# Fitting an antibody to KhpA

An arginine on one of its helices marks this site on KhpA, an RNA-binding protein from the Terrabacteria group. Nearby lie a glycine-rich loop and an exposed strand. Every structure and binding outcome here comes from computation, and none has been measured.

The target sequence: MEQLISYIVKSLVDNPEKVEITTENESEKVVIVRVVVDPSDLGKVIGKGGKIANSIRTIIKSASAKSGRRFIVKISE

The starting antibody Fv: VH: EVQLVESGGGLVQPGGSLRLSCAASGFTLKEYYIHWVRQAPGKGLEWVAATRPYYGDTTYADSVKGRFTISADTSKNTAYLQMNSLRAEDTAVYYCARLNLFGIIDNEYWGQGTLVTVSS VL: DIQMTQSPSSLSASVGDRVTITCRASQSIDDQFAWYQQKPGKAPKLLIYSDDILESGVPSRFSGSRSGTDFTLTISSLQPEDFATYYCQQDYSGYTFGQGTKVEIK

Here is the predicted structure of the unmutated complex.
């Protein structure tokens, strides 16, 4: 899952080398994936009206549906 | 540290105007949705408006459309709420906030609020 | 607009009680749901987002759940600092808060 999120985010930003990803288990069934991007790239990941961020959320939900775990993506600068 | 500080509240006559400011520190304001949420004395929370300065998109509650304008000055890292044609029902504490967009944006922050009183 | 209907509007409870507050959305909002706590004279504080994920620093006695469009906040053992007003909120389409639930000391 982390590799999928990494691939998506790095394809959206101008500074892929500054993308940092950390993972934590919130519970047995919930995983939080924290993605730090360069401040200049945050807008590209969120998108107008939040549409890109919401698309990322939807893709992750679909990709993780069979894993039995819920992945929550958190994006920050 | 992330902080949001509201200012510009006060007493104003019905039909008057007032501009609220929300000074942000610890993050780049233009990259986030910034919200205004108000609370009339003894009442619940009411969302008012949001903007994301990066694209300049804005949204407003029906109760304030045409009267209020949300904006930002990215060079000052500050958001604004221009309130025109004020009515008694606009009396409230006004908070600015960086809310958690679709659960995706890490952490949520609120200011301390600024009081607006619309009274004759 | 999406309506968020909280119940009860107020309740009285003692320290140590289990407290349950409910919120119903007028349509499906997926998991775009949050619970807030507000104490008098203070800004609201996010407790729970995405139905059941605790915000950082929120005690584990708070929990959330969802069944369809019905959302529940539970405080497993009420503490003195938990006497406050609680609001639900959706961000699926626009932003709407519930009318609030005041939790008072018995």
């Amino acid at each position: 899952m982390e590799q999928l999120i990494s691939y998506i985010v790095k394809s959206l930003v101008d500074n892929p080398e500054k993308v940092e990803i950390t993972t934590e288990n919130e519970s047995e069934k919930v995983v939080i994936v924290r993605v730090v991007v360069d401040p200049s790239d945050l807008g590209k990941v969120i998108g107008k009206g939040g549409k890109i961020a919401n698309s990322i959320r939807t893709i992750i939900k679909s990709a993780s549906a069979k894993s039995g775990r819920r992945f929550i993506v958190k994006i920050s600068e | 540290e992330v902080q949001l500080v509201e200012s510009g509240g006060g007493l104003v006559q019905p039909g008057g105007s007032l501009r609220l400011s929300c000074a942000a520190s610890g993050f780049t304001l233009k990259e986030y949705y910034i919200h205004w949420v108000r609370q009339a004395p003894g009442k619940g929370l009411e969302w008012v408006a949001a903007t994301r300065p990066y694209y300049g998109d804005t949204t407003y509650a029906d109760s304030v459309k045409g009267r209020f304008t949300i904006s930002a000055d990215t060079s000052k890292n500050t958001a604004y709420l221009q309130m025109n044609s004020l009515r008694a029902e606009d009396t409230a504490v006004y908070y600015c906030a960086r809310l958690n967009l679709f659960g995706i944006i890490d952490n949520e922050y609120w200011g301390q609020g600024t009081l607006v009183t619309v009274s004759s | 607009d999406i309506q968020m209907t909280q119940s009860p509007s107020s309740l009285s409870a003692s320290v140590g009680d289990r407290v349950t507050i409910t919120c119903r959305a007028s349509q499906s909002i997926d998991d775009q749901f949050a619970w807030y706590q507000q104490k008098p004279g203070k800004a609201p504080k996010l407790l729970i987002y995405s139905d059941d994920i605790l915000e950082s620093g929120v005690p584990s006695r708070f929990s959330g759940s969802r069944s369809g469009t019905d959302f529940t906040l539970t405080i497993s053992s009420l503490q003195p600092e938990d006497f406050a007003t609680y609001y639900c909120q959706q961000d699926y389409s626009g932003y709407t808060f519930g009318q609030g639930t005041k939790v008072e000391i018995k």

Numbering is sequential along each chain. Antibody residues are marked heavy or light, and unmarked residues belong to the target.

## Round 1: heavy D106->E, light D51->W

Heavy D106, in CDR-H3, forms a salt bridge with R34 and touches K74 and the I75 backbone, while light D51 has no steady contact. What do two larger side chains change?

Binding is expected to stay about level, so the starting design remains the current lead. Glutamate keeps those contacts and adds S76. Tryptophan meets R70, but light S50 loses its hydrogen bond there, perhaps cancelling any gain.

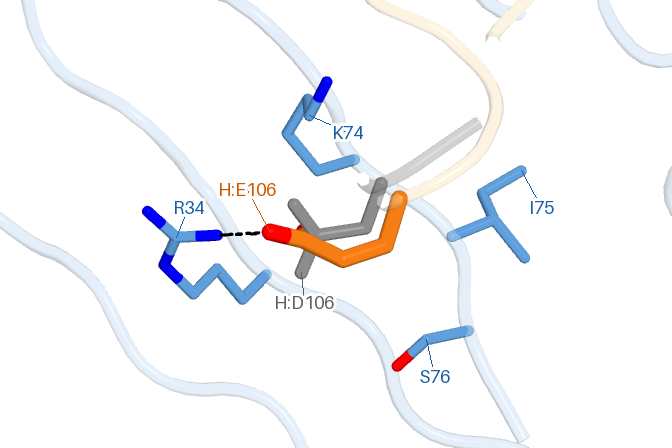
Heavy D106->E near R34, K74, I75 and S76, with the old side chain gray, the new one orange and target residues blue. In every panel, a dashed line is a polar contact in that particular model; the text counts only contacts that most of the models share.

## Round 2: heavy L101->V, light D31->L

Heavy L101 grazes I46 and G50, and light D31, in CDR-L1, pairs with R57. How do valine and leucine compare?

This variant is expected to be a weaker binder. Valine falls out of contact, and leucine rests against R57 without balancing its charge. The missing salt bridge is a plausible cost.

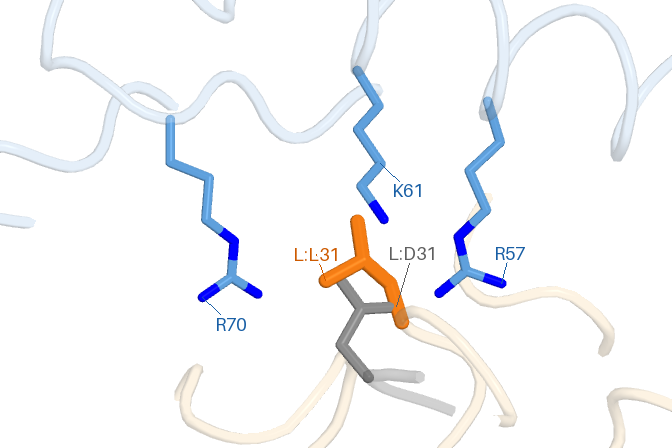
Light D31->L beside R57, K61 and R70.

## Round 3: heavy D106->E, light I53->V

Heavy D106 bridges to R34, and light I53, in CDR-L2, covers V30 and I72. What follows from lengthening one and shortening the other?

A weaker binder is expected. Valine loses V30, while glutamate keeps R34 but drops the I75 backbone bond. Since glutamate was tolerated in round 1, suspicion falls on valine's thinner hydrophobic packing.

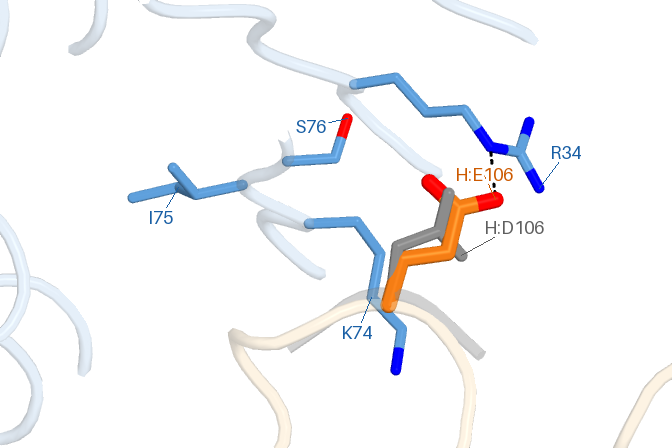
Heavy D106->E with R34, K74, I75 and S76.

## Round 4: heavy Y55->W, light Y49->R

Heavy Y55, in CDR-H2, lies against G47 and K48, and framework residue light Y49 against K74. What happens when both tyrosines are replaced?

The pair is expected to make a weaker binder. Tryptophan adds G43, but heavy Y33 and heavy R52 each lose a hydrogen bond. Arginine makes no steady contact, possibly because K74 repels it.

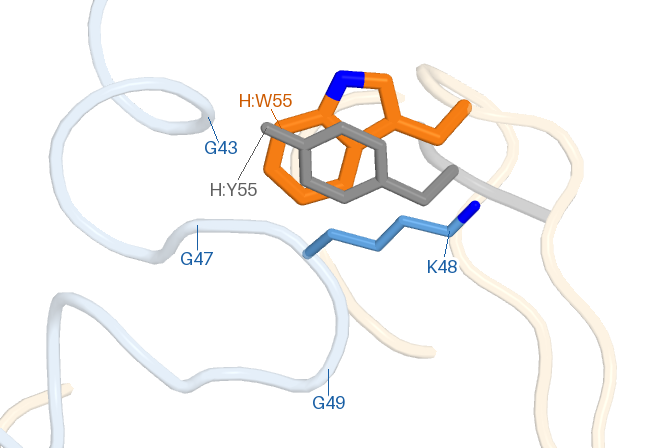
Heavy Y55->W near G43, G47, K48 and G49.

## Round 5: heavy Y55->S, light D31->L

Heavy Y55 covers G47 and K48, and light D31 balances R57. Where do serine and leucine leave the design?

It is expected to be a weaker binder. Serine loses the loop, and leucine touches R70 instead of pairing with R57. Either loss could be responsible.

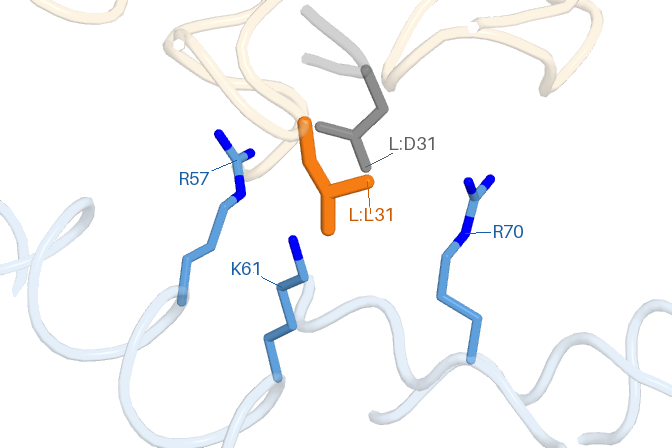
Light D31->L among R57, K61 and R70.

## Round 6: heavy F102->Y, light Q32->Y

Heavy F102 touches G50 and N54, and light Q32 touches R57. How do two tyrosines fare here?

The result is expected to be a stronger binder and becomes the current lead. Light Y32 lies against N54 and R57 and hydrogen-bonds to N54, while the heavy Y102 backbone bonds to R57. Light Y49 and light S50 also gain hydrogen bonds, although two backbone bonds to the strand disappear. Rings with hydroxyls seem to suit this polar helix face.

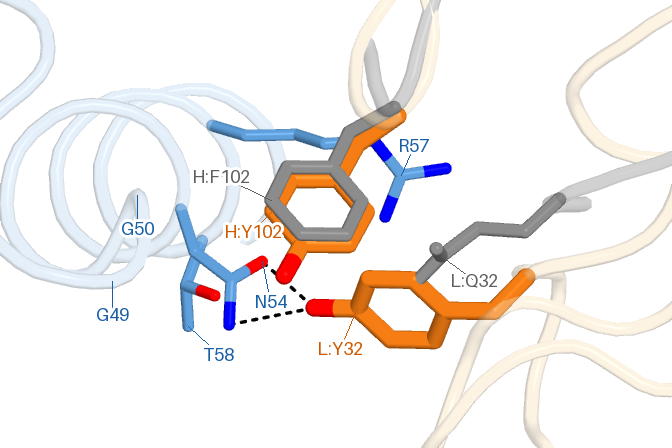
Heavy F102->Y and light Q32->Y around G50, N54 and R57.

## Round 7: heavy L101->N, heavy G103->Y

In the current lead, heavy L101 touches I46 and the heavy G103 backbone bonds to K74. How does CDR-H3 respond to an amide and a ring?

Expect a weaker binder. Asparagine leaves I46, tyrosine only skims the target, and backbone bonds to K74 and R57 vanish. The loop may need glycine's compactness, though the lost hydrophobic contact could also matter.

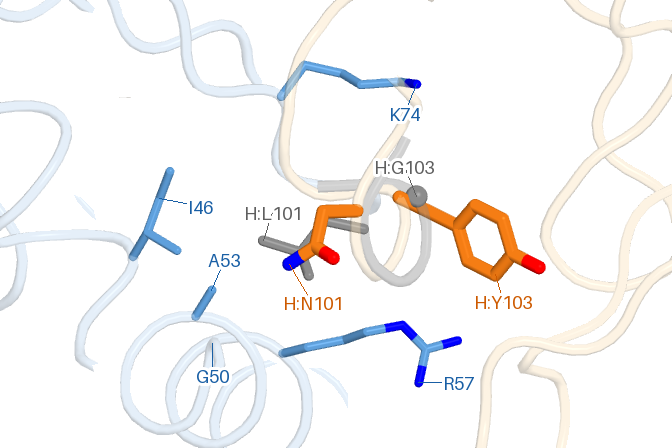
Heavy G103->Y and heavy L101->N near I46, R57 and K74.

## Round 8: heavy D106->N, light Y32->F

Heavy D106 pairs with R34, and light Y32 engages N54 and R57. What is the effect of removing a charge and a hydroxyl?

A far weaker binder is expected. Both new residues make only glancing contact, and hydrogen bonds fail elsewhere too. These near-matches in shape suggest that the polar chemistry matters, though the two losses cannot be separated.

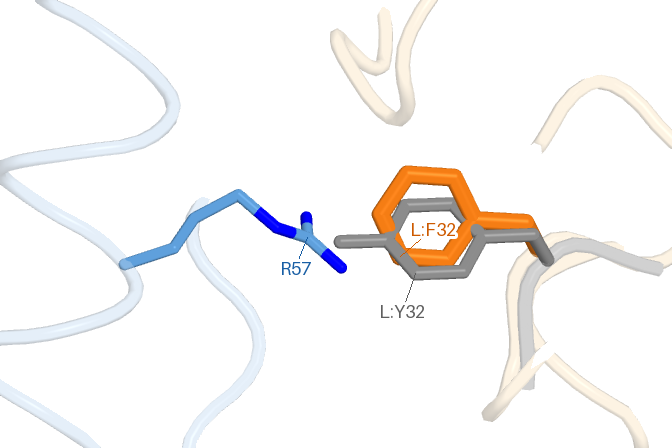
Light Y32->F beside R57, with the old binder laid onto the new pose.

## Round 9: heavy E31->Y, heavy G103->P

Heavy E31, in CDR-H1, hydrogen-bonds to the G43 backbone, and heavy G103 to K74. What do tyrosine and proline bring?

Together they are expected to give a weaker binder. Tyrosine covers P39, S40 and L42 and proline touches R57, but both hydrogen bonds go. Proline's rigidity may also distort the loop.

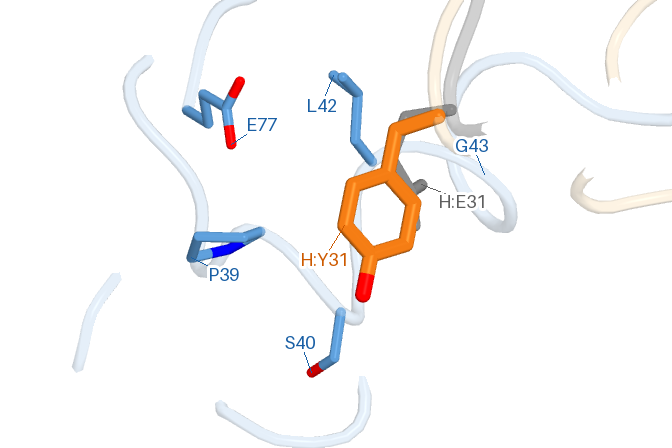
Heavy E31->Y against P39, S40, L42 and G43.

## Round 10: heavy R52->Q, light D51->A

Heavy R52 bonds to the G43 and G47 backbones and touches I46, while light D51 has no steady partner. What comes of neutralizing both?

This design is expected to be a stronger binder and is carried forward. Glutamine makes only faint contact and alanine none that lasts, yet heavy E31 gains P39 and S40, and heavy D106 regains its I75 backbone bond. Removing positive charge near K44 and K48 may help, but the contacts do not settle the cause.

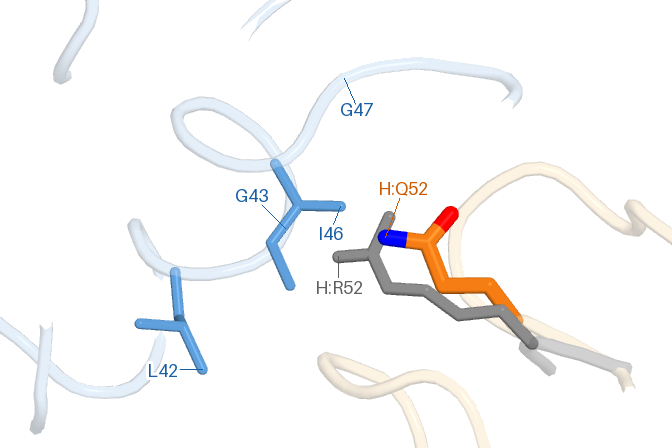
Heavy R52->Q near L42, G43, I46 and G47.

## Round 11: heavy Y55->G, light D31->L

Heavy Y55 still covers G47 and K48, while light D31 now pairs with R57, K61 and R70. How do glycine and leucine perform?

The variant is expected to be a far weaker binder than the current lead. Both residues scarcely reach the target. Losing an acid amid several positive charges is probably costly, as may be uncovering the loop.

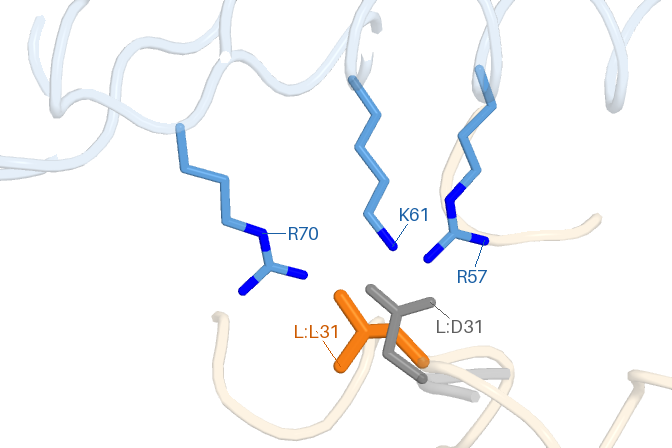
Light D31->L facing R57, K61 and R70.

## Round 12: heavy I104->F, light I53->L

Heavy I104 touches A53, R57 and I75 and bonds to the I75 backbone. Light I53 covers V30, R70 and I72. What does reshaping these hydrophobic residues do?

A stronger binder is expected, and it becomes the current lead. Phenylalanine gives up R57 but reaches V45, I56 and V73, keeping A53 and the backbone bond. Leucine's partners are unchanged, so fuller packing between helices and strand is the likelier explanation.

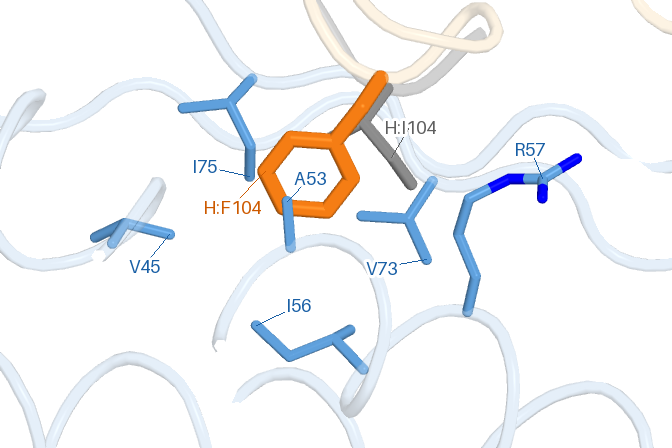
Heavy I104->F among V45, A53, I56, V73 and I75.

## Round 13: heavy Y54->W, heavy G103->E

Heavy Y54 rests on G43 and K44, and heavy G103 bonds to K74. What do a larger ring and an added acid do?

They are expected to produce a far weaker binder. Tryptophan keeps the same partners, and glutamate retains K74 while pairing with R57. However, heavy Y102 stops packing against R57 and heavy D106 loses its I75 bond. Crowding in CDR-H3 would fit all three glycine replacements, though none is tested alone.

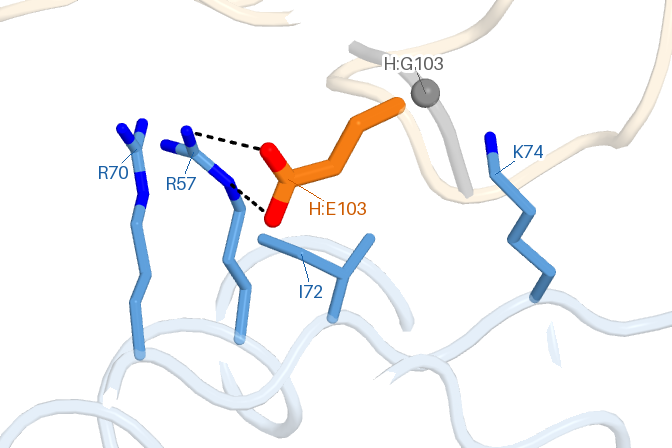
Heavy G103->E near R57, R70, I72 and K74.

## Round 14: heavy Y54->F, light D52->G

Heavy Y54 touches G43 and K44, and light D52 pairs with R70. What follows from deleting a hydroxyl and an acid?

Expected binding is essentially unchanged, and the current lead stays. Phenylalanine preserves the packing, while glycine loses the salt bridge, perhaps tolerably because light D31 also pairs with R70.

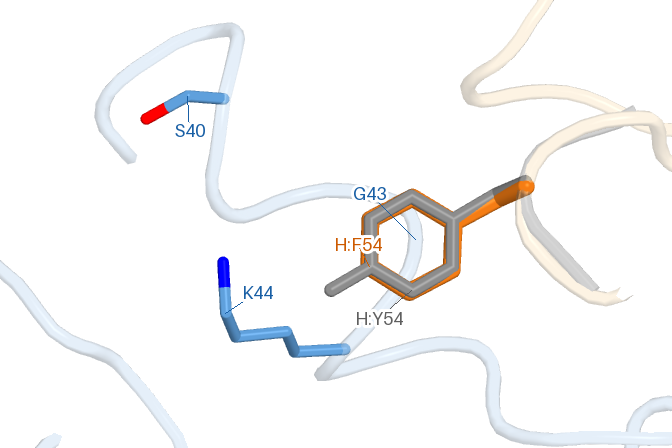
Heavy Y54->F beside S40, G43 and K44.

## Round 15: heavy Y55->Q, heavy Y102->D

Heavy Y55 covers G47 and K48, and heavy Y102 lies against N54 and R57. How do smaller polar residues compare?

This combination is expected to be a weaker binder. Glutamine keeps its loop contacts and aspartate pairs with R57, but the packing on N54 from this position goes, as does light Y32's hydrogen bond to it. The new charge apparently fails to repay the lost rings.

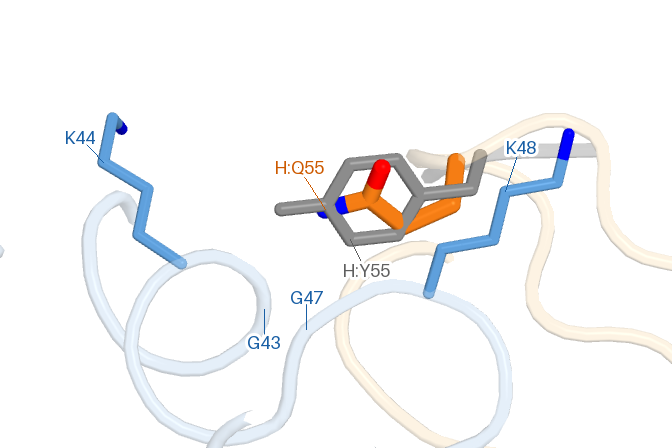
Heavy Y55->Q near G43, K44, G47 and K48.

## What KhpA asks of a binder

The best design comes from round 12 and is expected to be a far stronger binder than the start, with a confidently predicted interface. It carries heavy R52->Q, F102->Y and I104->F, and light Q32->Y, D51->A and I53->L.

Its sequence: VH: EVQLVESGGGLVQPGGSLRLSCAASGFTLKEYYIHWVRQAPGKGLEWVAATQPYYGDTTYADSVKGRFTISADTSKNTAYLQMNSLRAEDTAVYYCARLNLYGFIDNEYWGQGTLVTVSS VL: DIQMTQSPSSLSASVGDRVTITCRASQSIDDYFAWYQQKPGKAPKLLIYSADLLESGVPSRFSGSRSGTDFTLTISSLQPEDFATYYCQQDYSGYTFGQGTKVEIK

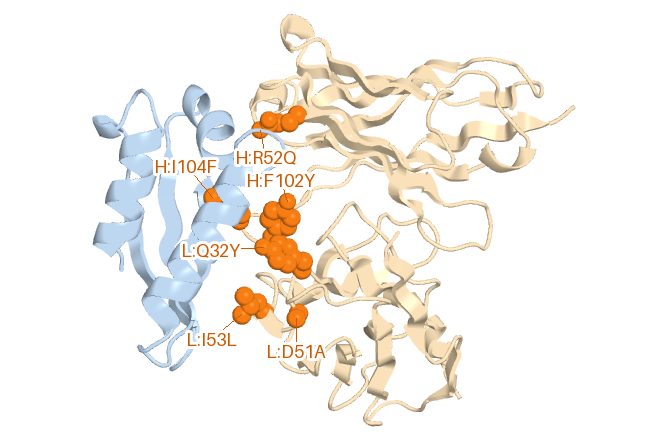
The final complex, with the target pale blue, the binder pale orange and side chains that differ from the start as orange spheres.

Because substitutions come in pairs, individual preferences remain inferences. The predictions favor phenylalanine at heavy 104, filling the hydrophobic pocket while its backbone bonds to I75, and tyrosines at heavy 102 and light 32 against N54 and R57. They favor acids at light 31, facing R57, K61 and R70, and at heavy 106, facing R34. Around the edges, they favor tyrosine at heavy 55 and light 49, leucine at heavy 101 and light 53, and glutamine over arginine at heavy 52.

The changes to avoid, by these predictions, are replacing glycine at heavy 103, neutralizing those two acids, and trading well-placed tyrosines for smaller residues. An added salt bridge seems a poor bargain when it disturbs neighboring packing and backbone bonds.